The target is an anti-sigma factor antagonist from Nocardioides, or possibly one domain of it.

Target sequence: MQTTRTFTMAVSGDLDLEGALRLREAVCRQLAPDVAADVTMDLTDVRFIDCSGVGALLWTRRRVRDSGGTLVLSGGNRSVTRLLHPLGLSAVLSETRRLA

Starting nanobody, numbered sequentially along the chain: QVQLVESGGGSVQAGGSLRLSCAASGSISSIKAMGWFRQAPGKEREGVAALNLDTGRAYYANSVKGRFTVSLDNAKNTVYLQMNSLKPEDTALYYCAAPRDAGVTTTGINEYVYWGQGTQVTVSA

Co-folded model of the target and the binder:
């Protein structure tokens, strides 16, 4: 029997070094090893994001995917979406076939 | 130490409305979020809604979106859950909860450390 939990996590303020650490801690508290989690990460109220924040979001996607669930990002101002578009957080980094 | 007290539960026919209250007291100045949870007989306690106390923005489980609304009365340190268009499936013991100190507002149960005693909501067909 597979157990899946569904919940929203919302971040506000600055997703910088301190914000990224708090996010990682919250994700660790929510993700049990034996439970798949479908997580919506709401970024509507994030004012600023830097490389630490992006790193934490990428790390979260991996942790959620390893649990057997999915991470969906929603919201975000122009600054946030500019940083996140190249990373395709709603889409898996596509496997680009390499020609040998 | 934080104390949370729910009130407003009761019995109502399907399609009816109830408003739950959650009054907070004690060392609440660092509390940045509140959550509403429910537990039906034989089921796990599940997140219903969460409220960011700084921004006033609320988040809802899909099963209650459009029917339930969370609001805050800052003067009374009280959070409300307005429940409309109630269904028999909403029958549960409803709890309010608060995290110790969180930069994240969530409907995920593991962030929450302070819990009320619960208030029963019963919805008959």

All structures and outcomes here are model-based predictions, and none has been tested experimentally.

Applied to the starting binder, G56R + E111L was predicted to benefit binding. In CDR3, Glu111 had formed a salt bridge with the target's Arg29. Leucine gave that up but still packed against the target's Ala26 and Arg29 and added Gln30, suggesting that this helix face welcomes a nonpolar partner. Position 56, in CDR2, had no lasting contact before or after. The pair became the baseline.

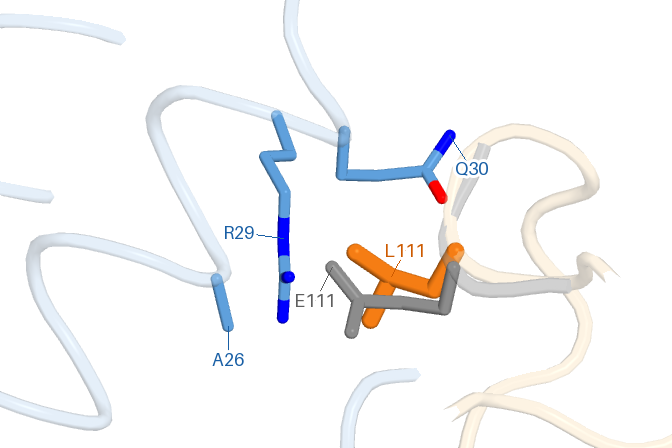
E111L beside the target's Ala26, Arg29 and Gln30, with the old side chain gray, the new one orange and target residues blue. In every panel, a dashed line is a polar contact in that particular model; some don't hold up in repeat predictions, and the text doesn't count them.

T105Q + G108S, both in CDR3, probably made a far worse binder. Thr105 had shared a backbone hydrogen bond with Ala10 on a target strand, while Gly108 only grazed the target's Phe7, Thr8 and Gln30. The design could not be placed reliably on the target, so its contacts were unknown.

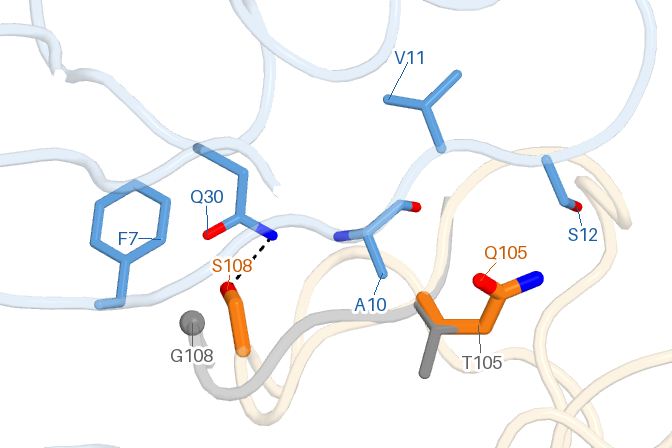
T105Q + G108S with the target's Phe7, Ala10, Val11, Ser12 and Gln30.

Following V104R + G108S, the binder was expected to bind much more weakly. Again no trustworthy pose emerged. Val104 had rested on the target's Met9 and Ala26, a nonpolar patch that may suit a charge poorly, though the repeated loss of Gly108 was also suspect.

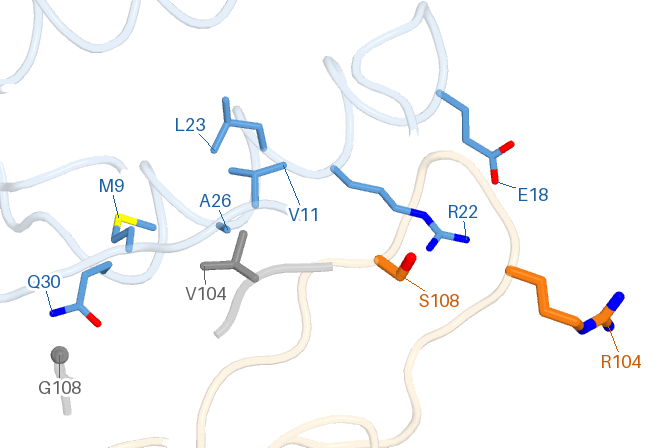
V104R + G108S laid onto the baseline's pose, near the target's Met9, Ala26 and Gln30.

The T105Q + L111H variant seemed, in the model, to bind far less strongly than the baseline. Gln105 kept the backbone bond to the target's Ala10 and added a hydrogen bond to Ser12. However, His111 merely brushed the helix that leucine had packed against, and Val104 came off the target's Met9. The lost packing may have outweighed the polar gain.

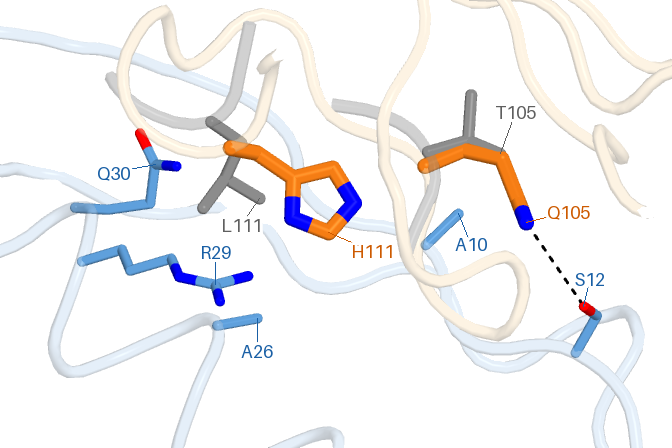
T105Q + L111H with the target's Ala10, Ser12, Ala26, Arg29 and Gln30.

With T107N + G108R, predicted binding came out far weaker than the baseline's. Thr107 had gripped the backbone of the target's Thr8 through both its backbone and its hydroxyl. Changing it while replacing the neighboring glycine with a long, charged residue left no dependable pose.

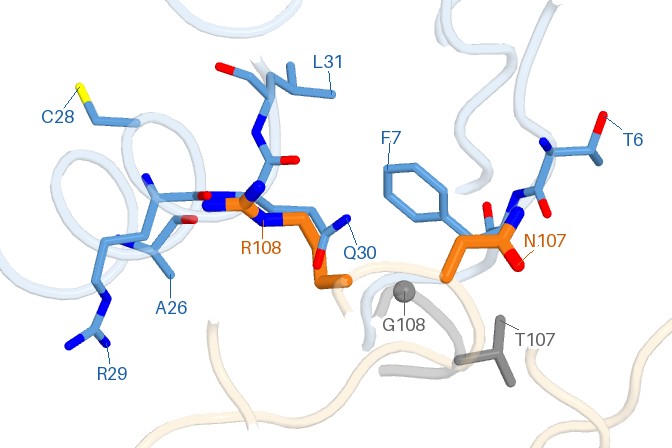
T107N + G108R laid onto the baseline's pose, near the target's Phe7, Arg29 and Gln30.

R57E + G108W was predicted to be highly detrimental to binding. CDR2's Arg57 had packed on the target's Thr44 and Asp45, forming a salt bridge with the latter. Glutamate could repel that aspartate, and tryptophan might crowd the glycine's site, but the placement was too uncertain to show either.

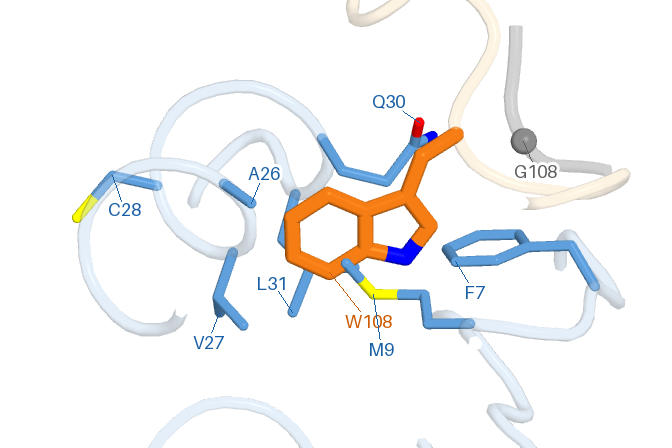
G108W laid onto the baseline's pose, near the target's Phe7, Met9 and Gln30.

G103F + T105V probably made a better binder. Gly103 in CDR3 had hardly met the target, whereas phenylalanine packed against its Val11, Ser12, Gly19, Arg22 and Leu23 and made a backbone hydrogen bond with Ser12. The ring plausibly filled unused space between strand and helix. Val105 preserved the backbone bond to the target's Ala10 without threonine's hydroxyl.

CDR2 also engaged the target's tail, with Leu51 packing on Leu99 and Arg56 bonding to its backbone, although Arg57 came near the like-charged Arg98. This design became the baseline.

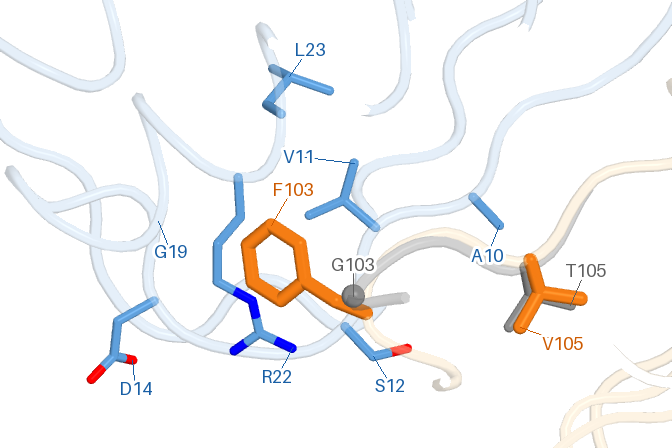
G103F + T105V with the target's Ala10, Val11, Ser12, Gly19, Arg22 and Leu23.

Following G108S + I109E, modelled binding was much weaker. Serine pressed on the target's Phe7 and Gln30, which glycine had only skimmed, and Glu109 lost isoleucine's light touch on Gln30. Nearby, Thr106 shifted from the target's Met9 to Gln30, hinting that even a small side chain at 108 could disturb the loop.

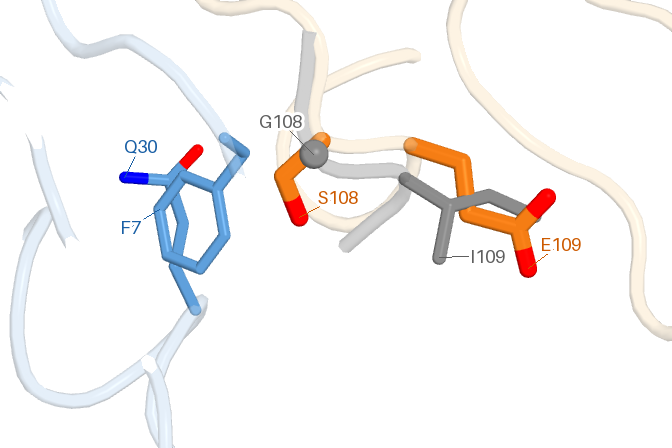
G108S + I109E with the target's Phe7 and Gln30.

The A102Y + F103M variant appeared to bind less strongly than the baseline in the prediction. Tyr102, like alanine, scarcely reached the target's Ser12. Met103 kept the backbone bond and much of the packing, gaining the target's Leu15 but losing Ser12 and Leu23. A flexible chain may fill this space less well than a ring, though CDR2 also let go of the target's Leu99.

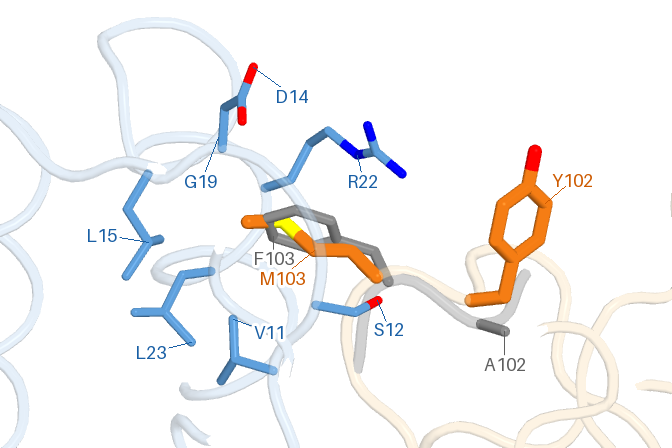
A102Y + F103M with the target's Val11, Ser12, Leu15, Gly19, Arg22 and Leu23.

With Y59N + T107H, computed binding fell below the baseline's. CDR2's Tyr59 had covered the target's Thr8, Ala10, Asp42 and Thr96, while the shorter asparagine reached only Thr8. His107 leaned on the target's Phe7 but lost both of threonine's hydrogen bonds to Thr8. Either loss could have mattered.

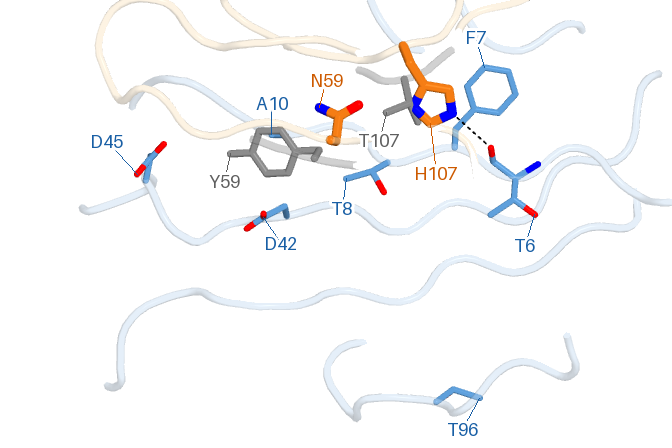
Y59N + T107H with the target's Phe7, Thr8, Ala10, Asp42 and Thr96.

Applied to the baseline, L51I + G108F was predicted to harm binding greatly. Isoleucine, branched closer to the backbone, lost leucine's packing on the target's Leu99, and other CDR2 contacts loosened too. Phe108 lay against the target's Gln30, but that evidently did not compensate.

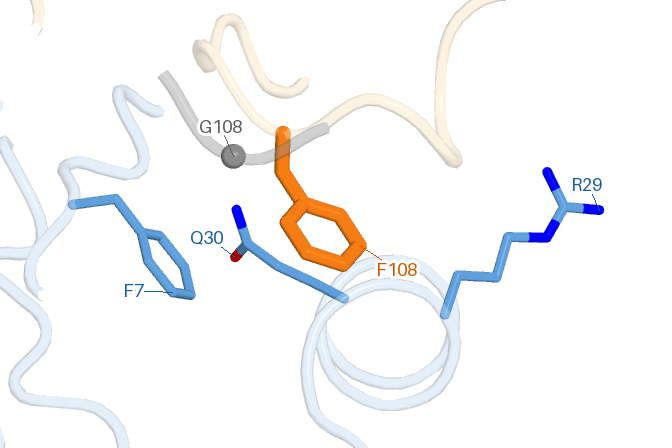
G108F with the target's Phe7, Arg29 and Gln30.

R100I + G108F was probably a far worse binder. Position 100 in CDR3 made no persistent contact with either side chain. Phe108 packed on the target's Phe7 and Gln30, while CDR2 again lost Leu99. Every design replacing Gly108 had fared far worse, suggesting that the loop needs glycine's compactness or flexibility, although each carried a second swap.

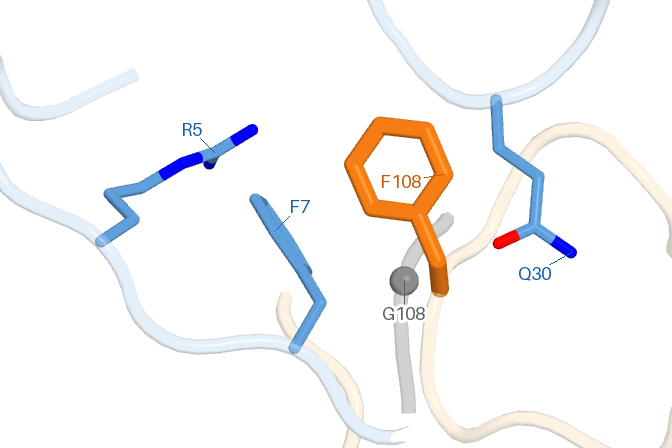
G108F with the target's Arg5, Phe7 and Gln30.

Following F103Y + L111F, the binder was expected to hold the target much more weakly. Tyrosine added hydrogen bonds to the backbone of the target's Asp14 and Gly19, but no longer packed on Ser12 or Leu23. Phe111 met the target's Ala26 and Arg29 just as leucine had. Some CDR2 contacts slipped, yet these changes did not clearly explain so large a drop.

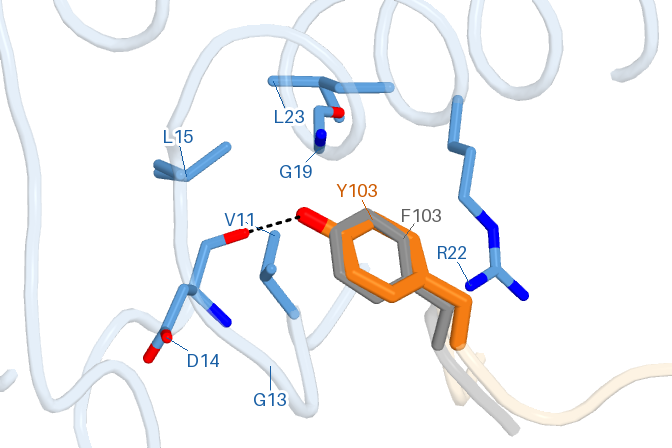
F103Y with the target's Val11, Gly13, Asp14, Gly19, Arg22 and Leu23.

It seemed from the model that Y59H + V105L bound less strongly than the baseline. Histidine retained most of tyrosine's footprint but missed the target's Thr96, and Leu105 kept the backbone bond to Ala10. The smaller ring may have supported CDR2 less well, since its hold on the target's Leu99 also disappeared.

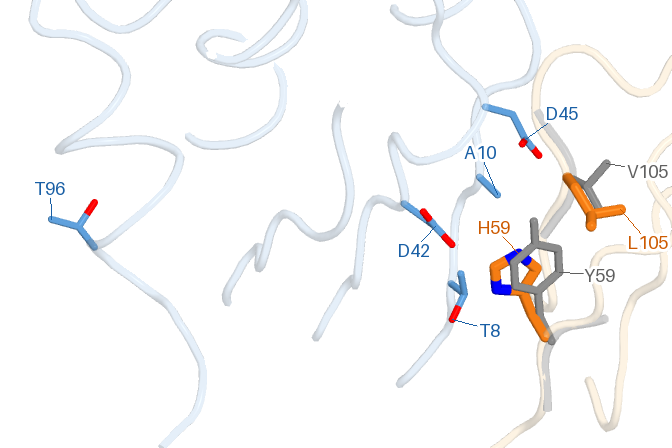
Y59H + V105L with the target's Thr8, Ala10, Asp42 and Thr96.

With D54R + I109T, predicted binding came out stronger than the baseline's. Asp54 in CDR2 had lacked a stable contact, whereas the longer arginine hydrogen-bonded to the target's Ser12. Thr109 bonded through its backbone to the target's Gln30, which isoleucine had barely reached. Ala58 gained a backbone bond to the target's Thr96, while Asn110 lost one bond to Gln30. Either swap might have driven the gain, and both entered the baseline.

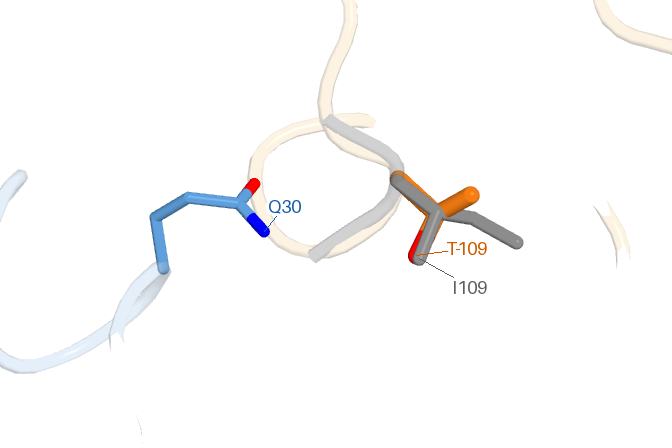
I109T with the target's Gln30.

F103G + L111E was predicted to be detrimental to binding. Both swaps restored starting residues. Glu111 recovered its salt bridge with the target's Arg29, but Gly103 gave up the ring's broad packing and the backbone bond to Ser12. The salt bridge apparently could not make up for the emptied space.

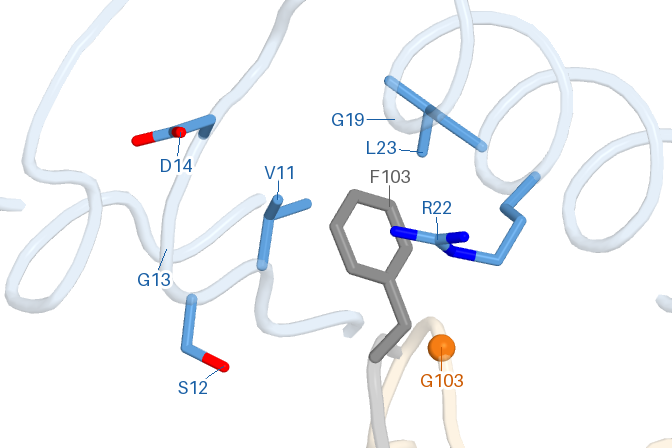
F103G with the target's Val11, Ser12, Gly19, Arg22 and Leu23.

F103Q + V104W probably produced a far worse binder. Gln103 hydrogen-bonded to the target's Ser12 and Arg22 but lost phenylalanine's packing. Trp104 spread beyond valine's contacts onto the target's Val11, Arg22 and Leu23, while the binder's Asn52 and Arg54 lost their bonds to Ser12. Extra bulk next door did not seem to replace the ring at 103.

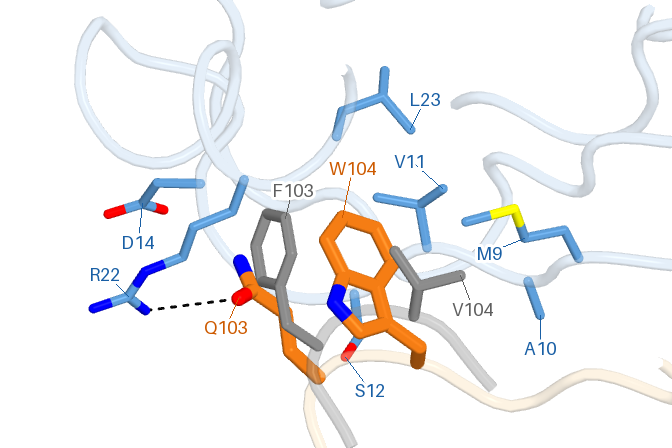
F103Q + V104W with the target's Met9, Val11, Ser12, Arg22 and Leu23.

The best design carried D54R + G56R + G103F + T105V + I109T + E111L. It had a confidently modelled interface and was predicted to bind far better than the start.

Final sequence: QVQLVESGGGSVQAGGSLRLSCAASGSISSIKAMGWFRQAPGKEREGVAALNLRTRRAYYANSVKGRFTVSLDNAKNTVYLQMNSLKPEDTALYYCAAPRDAFVVTTGTNLYVYWGQGTQVTVSA

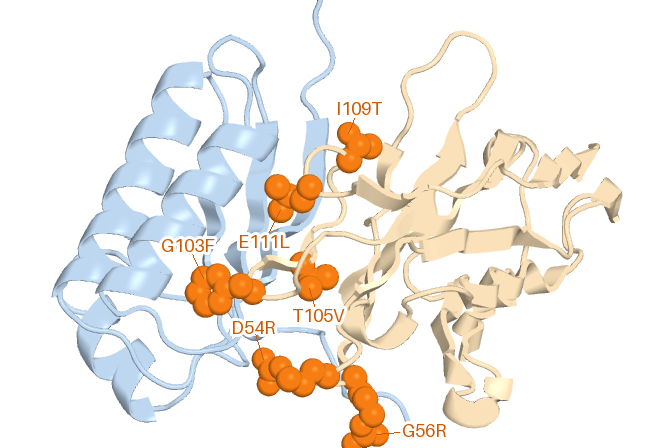
The final complex, with the target pale blue, the binder pale orange and side chains that differ from the start as orange spheres.

For this target, the predictions favor a CDR3 that pairs with the strand at Thr8 and Ala10 while packing against the neighboring helix. In the binder, that means phenylalanine at 103, compact valines at 104 and 105, threonine at 107 and 109, glycine at 108 and leucine at 111. In CDR2, they favor Leu51 against the target's Leu99, Arg54 reaching Ser12, Arg57 opposite Asp45 and the broad ring of Tyr59.

Because swaps came in pairs, these preferences are inferences. The most consistent warning is against any side chain at the binder's position 108. The predictions also discourage shrinking Tyr59, reversing Arg57's charge, or trading nonpolar packing at 103 and 111 for extra polar contacts.